The target is a DUF6036 domain-containing protein from Betaproteobacteria, possibly a single domain of it.

Target sequence: MFYLDLFRTLQEERVDYVVVGGLAINLHGVERATMDVDLVLAMDEGNLRRFLNAATRLQLKPTLPVPLEALCDAGQLDSWVREKHLIAFSLCSSSPNMPTVDIIVRPAVPFEAMHRNRIEKDIGGVSFRLASIEDLISLKTGTGRKQDASDIEALRVVARVTGKGI

Starting minibinder sequence: MAELLRENRDVIREALEEGDLGLVAERYDVEPLPEYADSDDPVVQEAVEDLRFAFVNAKHDTAEDLREIADRYEEYADALD

Structure prediction before any mutation:
Amino acid sequence: MFYLDLFRTLQEERVDYVVVGGLAINLHGVERATMDVDLVLAMDEGNLRRFLNAATRLQLKPTLPVPLEALCDAGQLDSWVREKHLIAFSLCSSSPNMPTVDIIVRPAVPFEAMHRNRIEKDIGGVSFRLASIEDLISLKTGTGRKQDASDIEALRVVARVTGKGI
Amino acid sequence: MAELLRENRDVIREALEEGDLGLVAERYDVEPLPEYADSDDPVVQEAVEDLRFAFVNAKHDTAEDLREIADRYEEYADALD
């Protein structure tokens, strides 16, 4: 299974990450199709090197014609964010129709804040770290996307049902 | 190239106008980009790179990002005319 292999490998390489986006919403109990994996990483060089090791083990390659090592070049990333509107450093498998793994390089909620509030789930002996409902809502607020507005509403319902109290 | 830039600018502006940003990912046209890969024109080189980045990131862009991207395509296209 792609998802279990991915998160097992991230765990084995000791990558500091938080799952965001559609997969995190699904893991909070929102029923919907989701294919891509969106991650926020600790962006220190040590953690990025550990992530690159995991990506190499999984045979993931950047979707842009750039080296995988570019993820470790903060100056290059900052230039692309500023000049090319880079949002996600995207990785794909050589296998057709497999999910992408998208690294959100400058998230609206900083990694440290999301990591502090993270929810941990254990599925099949593999630990998943996902953003809290509150942080997911923060990431989707004001984007102008119809899907994001729908996701916010679904997350609010889940928060009410799971014991936040109405 | 100028025509391709204006076509993709129009895809973005239509998606913004309709309030459905998912249309950008569906309608962006980057298929002609290999025709321009060997250009010596620095405006063409920059435009090709911008189109590639925007295509890959189309599903993540906010409305504000897309407005800025569309304006940049217009600037490139005008420089090429």
């Amino acid at each position: 299974m792609f998802y279990l292999d991915l998160f097992r490998t991230l765990q084995e390489e000791r990558v500091d990450y938080v799952v965001v986006g559609g997969l995190a919403i699904n893991l909070h109990g929102v029923e919907r199709a989701t294919m891509d994996v969106d991650l926020v990483l600790a962006m220190d060089e040590g953690n990025l090197r550990r992530f690159l090791n995991a990506a190499t083990r999984l045979q993931l390659k950047p979707t842009l014609p750039v080296p995988l090592e570019a993820l470790c070049d903060a100056g290059q990333l900052d230039s692309w964010v500023r000049e090319k509107h880079l949002i996600a450093f995207s990785l794909c498998s050589s296998s057709p129709n497999m999910p992408t793994v998208d690294i959100i390089v400058r998230p609206a909620v900083p990694f440290e804040a999301m990591h502090r509030n993270r929810i941990e789930k254990d599925i099949g002996g593999v630990s998943f770290r996902l953003a809290s409902i509150e942080d997911l809502i923060s990431l989707k607020t004001g984007t102008g996307r119809k899907q994001d507005a729908s996701d916010i509403e679904a997350l609010r319902v889940v928060a009410r049902v799971t014991g936040k109290g109405i | 190239m100028a025509e391709l830039l204006r076509e993709n600018r129009d895809v973005i502006r239509e998606a913004l106008e309709e309030g459905d940003l998912g249309l950008v990912a569906e309608r962006y046209d980057v298929e002609p980009l290999p025709e321009y890969a060997d250009s010596d024109d620095p405006v063409v080189q920059e435009a090709v790179e911008d189109l590639r980045f925007a295509f890959v990131n189309a599903k993540h862009d906010t409305a504000e990002d897309l407005r800025e991207i569309a304006d940049r395509y217009e600037e490139y296209a005008d420089a090429l005319d």

All structures and outcomes here are predictions from modelled target–binder complexes, not measurements.

With T62G in the binder, the modelled interface deteriorates. T62 lies in a loop and only grazes the target's T143, yet the glycine design has no reliable placement on the target. Glycine may leave the loop too flexible.

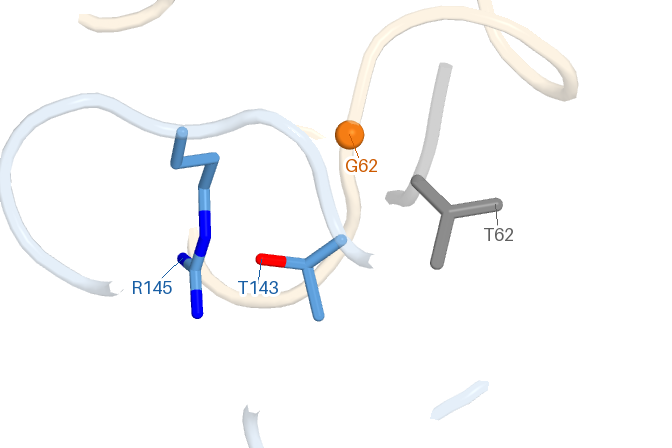
T62G near the target's T143 and R145, with the old side chain gray, the new one orange and target residues blue. Throughout, dashed lines are the polar contacts of just the one model drawn; some don't hold up in repeat predictions, and the text doesn't count them.

N57D is predicted to be damaging. N57, in the binder's fourth helix, hydrogen bonds to the backbone of the target's I87 and A88 and rests against I87. With aspartate, the binding mode becomes uncertain. The shape is similar, but the side chain gains a charge and can no longer donate a hydrogen bond, which probably matters against backbone.

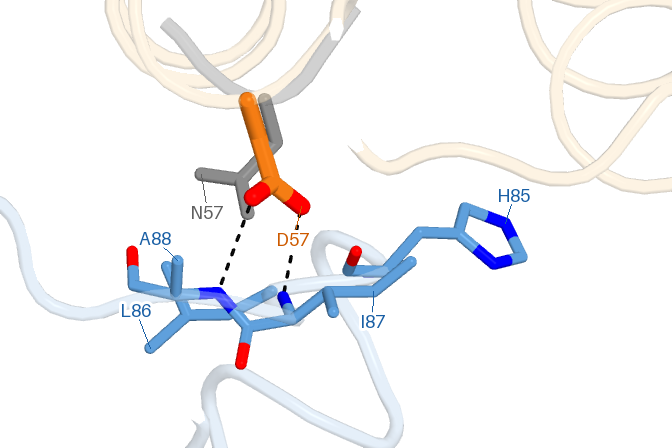
N57D beside the target's H85, L86, I87 and A88.

E68S+R72L makes the modelled interaction much weaker. In the binder's fifth helix, E68 lies against the target's H85, and R72 hydrogen bonds to the backbone of the target's E83. No dependable complex emerges. Serine has less reach and leucine's side chain cannot hydrogen bond, so either could be responsible.

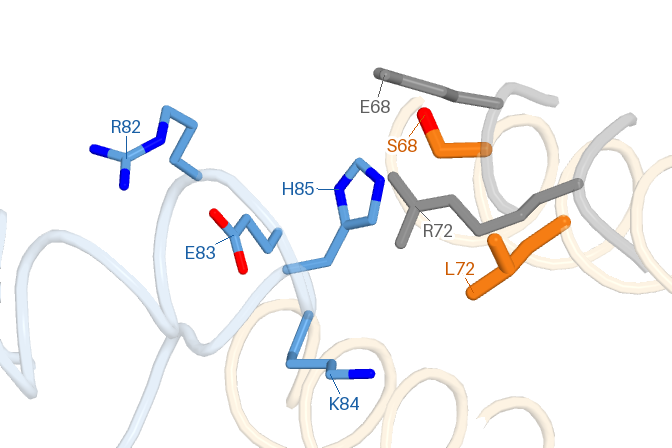
E68S+R72L laid onto the earlier design's pose, near the target's R82, E83, K84 and H85.

N57W+I69L is predicted to be highly damaging, and the binder's position becomes unclear. A bulky ring replaces the amide that bonds to the target's backbone, while leucine reshapes a fifth-helix contact with the target's H85. The result at N57D makes tryptophan a suspect, but leucine may contribute.

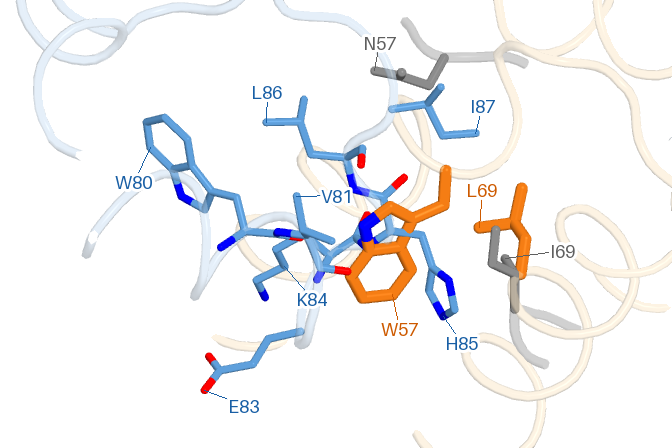
N57W+I69L laid onto the earlier design's pose, near the target's W80, V81 and E83 through I87.

The modelled interaction gets weaker with E49H. E49, in the binder's fourth helix, both leans on the target's K84 and forms a salt bridge with it. The histidine design finds no convincing pose, plausibly because a mostly neutral ring cannot replace that charge pairing.

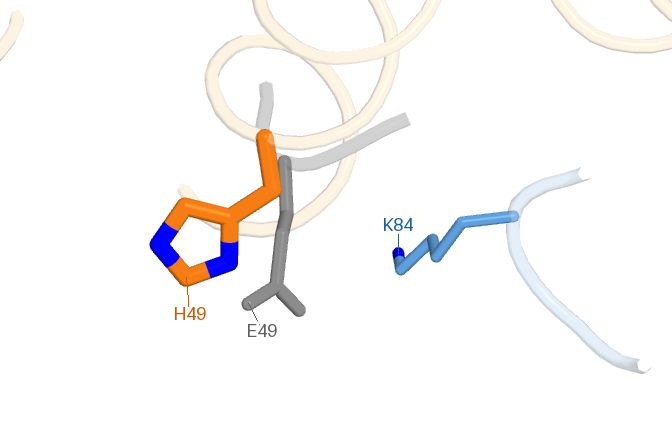
E49H next to the target's K84.

With F55E, the modelled interface improves, and this becomes the working design. Neither phenylalanine nor glutamate at this fourth-helix position keeps steady contact with the target, so the contacts do not explain the gain.

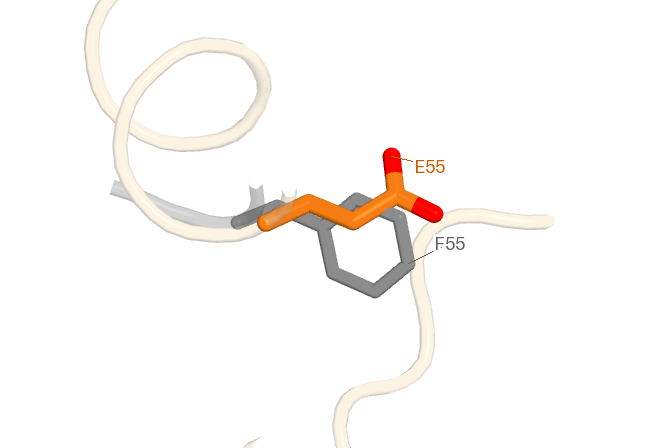
F55E, with no target residue close enough to be drawn.

D61V is predicted to be advantageous and joins F55E in the working design. This binder loop residue keeps its backbone hydrogen bond to the target's R145, and valine adds packing against the target's I87. A nonpolar side chain probably suits that neighbor better than a carboxylate. Elsewhere, the binder's K59 gains a salt bridge to the target's D38, and the binder's D65 settles against H85, although N57 loses its packing on the target's L86.

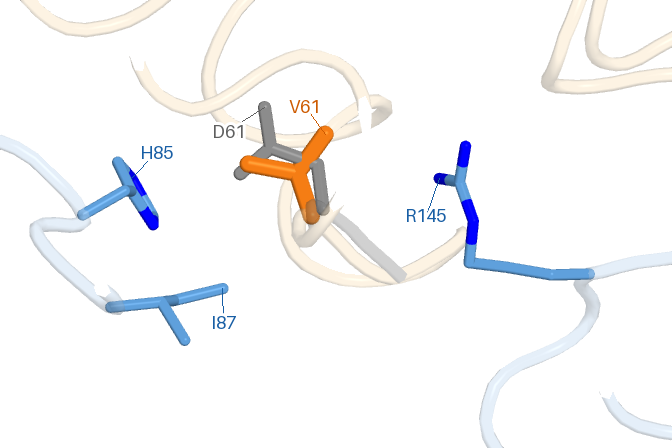
D61V among the target's H85, I87 and R145.

Under D50E+E68Q, the modelled interface deteriorates sharply. Binder position 50, in the fourth helix, still forms a salt bridge with the target's K84, and position 68 still lies against the target's H85. The contacts therefore offer no explanation, and the extra length at 50 cannot be separated from the lost charge at 68.

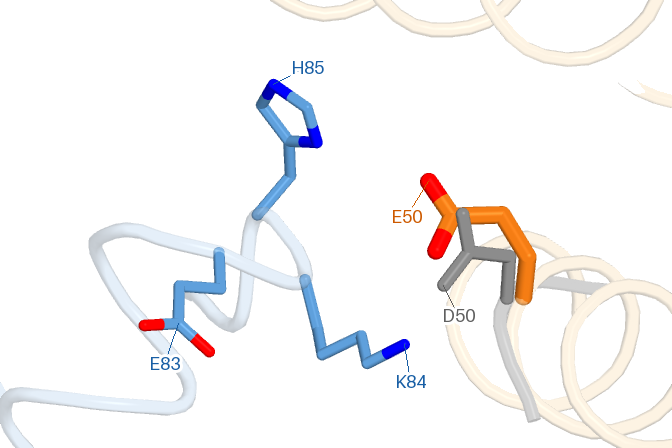
D50E, from D50E+E68Q, near the target's E83, K84 and H85.

D50W makes the modelled interaction far weaker. Tryptophan trades the salt bridge with the target's K84 for packing against K84 and H85. The binder's N57 regains the target's L86 and its E68 hydrogen bonds to H85, but its E49 stops packing on K84. Backbone hydrogen bonds also vanish, from binder A58 to target R145 and from binder A63 to target T143. Together with the previous design, this suggests that position 50 favors a short acid.

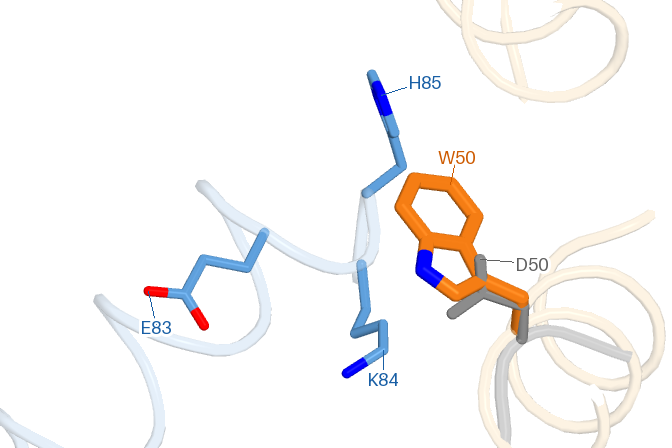
D50W beside the target's E83, K84 and H85.

G19R+K59W is predicted to be severely damaging, leaving no trustworthy pose. The binder's G19 is a loop residue that just brushes the target's K146, where arginine could bring charge repulsion. Its K59, in the fourth helix, forms salt bridges with the target's D36, D38 and D102, packs on D36 and hydrogen bonds through its backbone to R145. Losing the positive charge in that acidic cluster is a likely cause, though it is not tested alone.

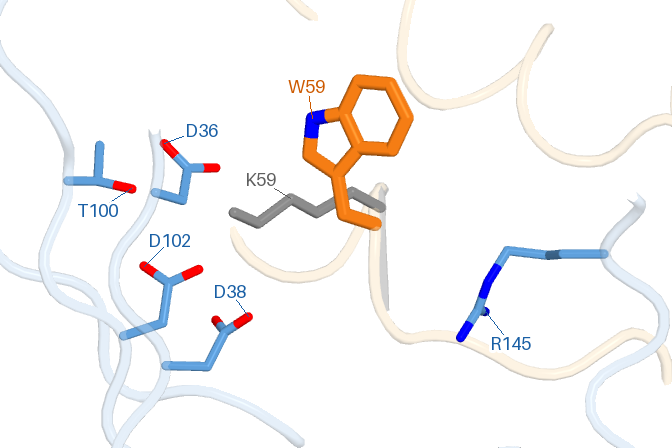
K59W, from G19R+K59W, among the target's D36, D38, T100, D102 and R145.

The modelled interface deteriorates with D65Q. In the binder's fifth helix, D65 both touches the target's H85 and hydrogen bonds to it. Glutamine keeps the packing but loses the bond, suggesting that the shorter, charged side chain meets the histidine better.

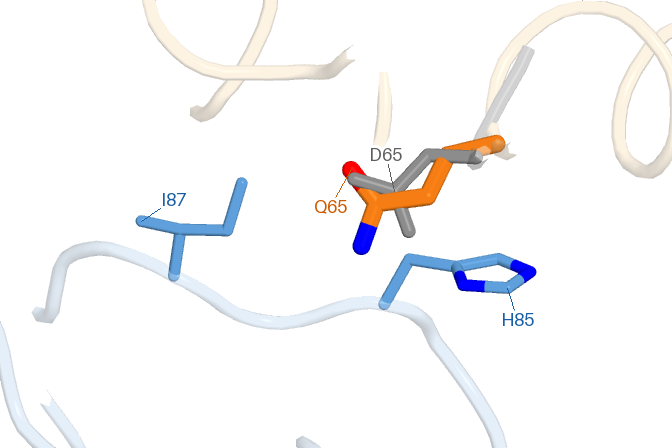
D65Q near the target's H85 and I87.

E49Y+R72K gives a weaker modelled interaction. Tyrosine gives up the salt bridge to the target's K84 and only skims K84 and V66. Lysine preserves the hydrogen bond to the backbone of the target's E83, but puts its positive charge close to K84. Both mutations plausibly worsen the electrostatics around that target lysine.

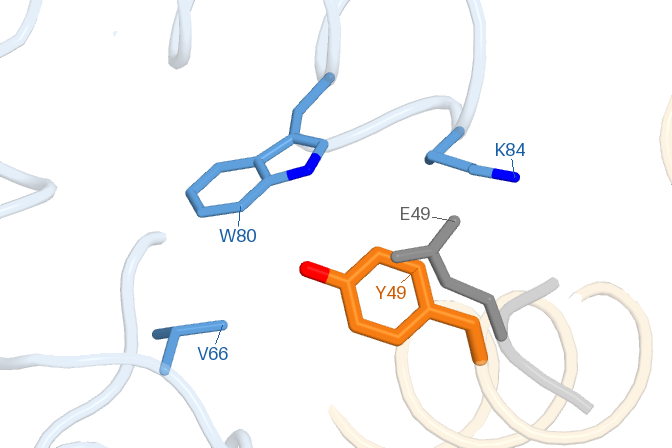
E49Y, from E49Y+R72K, near the target's V66, W80 and K84.

With K59N+D65Y, the modelled interface deteriorates greatly, and the binder cannot be placed with confidence. Asparagine lacks the charge and reach that lysine brings to the target's aspartates, while tyrosine replaces the small acid bonded to the target's H85. Either could account for the loss.

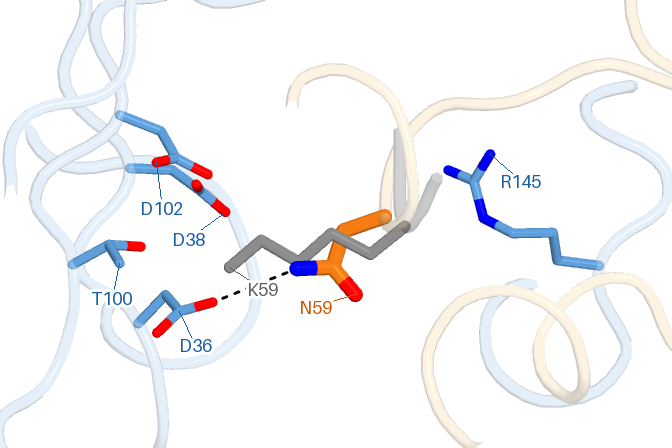
K59N, from K59N+D65Y, among the target's D36, D38, T100, D102 and R145.

N57K is predicted to be very damaging, with no well-defined complex. Lysine can donate hydrogen bonds, but it is long and charged. Given the aspartate and tryptophan designs, the backbone of the target's I87 and A88 seems to need a compact, neutral amide as its partner.

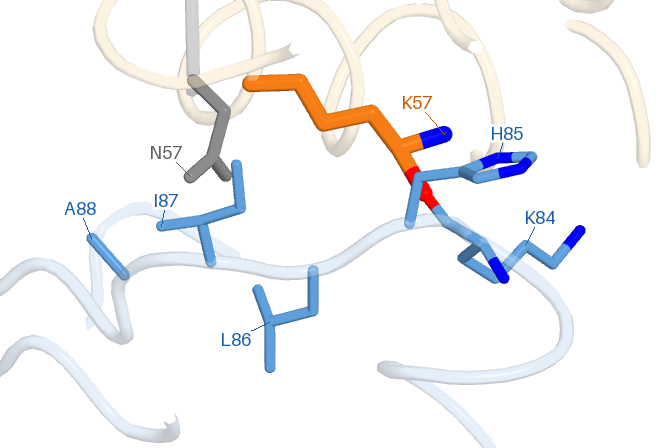
N57K beside the target's K84 through A88.

V44T+V61L makes the modelled interaction stronger, and both mutations enter the working design. Binder position 44, in the fourth helix, has no lasting target contact before or after. Leucine at 61 keeps the backbone hydrogen bond to the target's R145 but loses valine's packing on I87, so that packing appears dispensable. The contacts do not reveal why the design gains or which mutation is responsible.

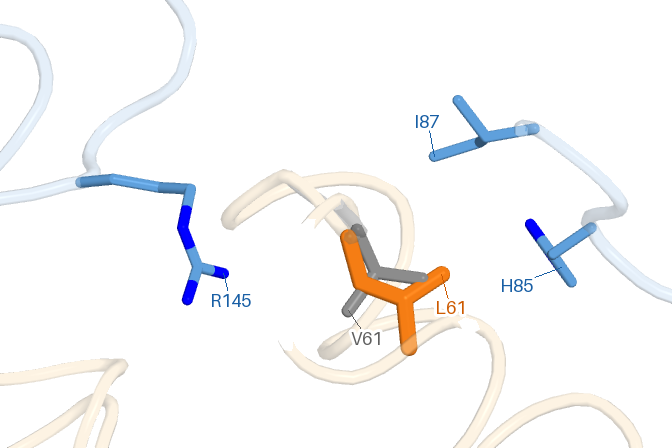
V61L, from V44T+V61L, near the target's H85, I87 and R145.

D50E+R52V is predicted to be strongly damaging. Glutamate retains the salt bridge to the target's K84. In the same binder helix, R52 lightly touches the target's L64, and valine lightly touches L64 and P65. These small differences do not explain the result. D50E is common to both pairs tried with it, which casts suspicion on the longer acid without isolating it.

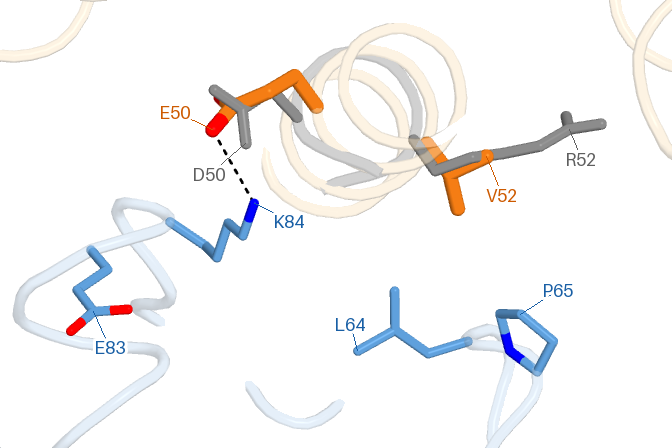
D50E+R52V near the target's L64, P65, E83 and K84.

E46Q is predicted to be tolerated, with about the same outcome, and is not carried forward. This fourth-helix residue goes from a salt bridge with the target's K84 to a glancing contact. The binder's E49 and D50 may already supply enough negative charge there.

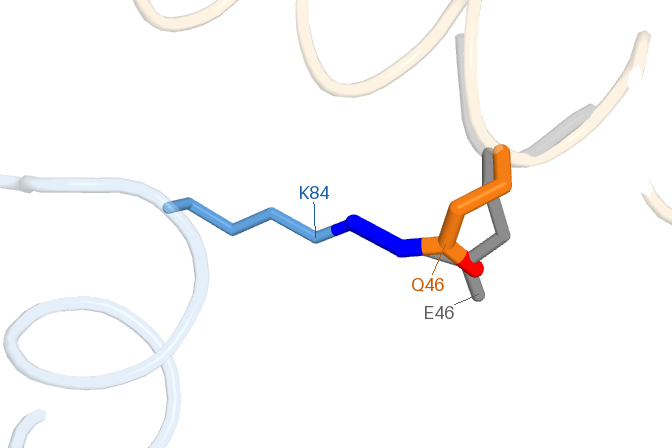
E46Q next to the target's K84.

The best design overall is V44T+F55E+D61L relative to the start. Its predicted interaction is far stronger than the starting design's, and its interface is modelled with confidence.

Best sequence: MAELLRENRDVIREALEEGDLGLVAERYDVEPLPEYADSDDPVTQEAVEDLRFAEVNAKHLTAEDLREIADRYEEYADALD

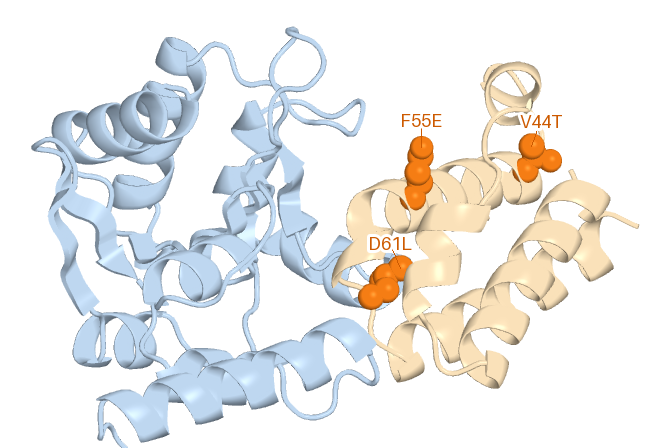
The whole final complex, with the target pale blue, the binder pale orange and side chains that differ from the start as orange spheres.

Against this target, the predictions favor acids facing its K84, namely glutamate at binder position 49 and aspartate at 50, while the charge at 46 is optional. They favor asparagine at 57 against the backbone of the target's I87 and A88, and aspartate at 65 against its H85. In the binder's loop, they prefer threonine to glycine at 62, and a nonpolar residue to aspartate at 61, whose backbone bonds to the target's R145.

The binder's K59 in the target's acidic cluster, E68 and I69 against H85, and R72 at the backbone of E83 also look worth keeping, although they are only ever mutated in pairs. The binder's F53 rests on the target's L64, W80, K84 and L86, its V56 on T63 and L64, and its H60 packs on I87 and A88 while bonding to D102, but no substitutions test these positions. The predictions argue against rings in place of the acids at 49 and 50, against charge or bulk at 57, and against assuming that a mutation such as D50E is harmless because its salt bridge survives.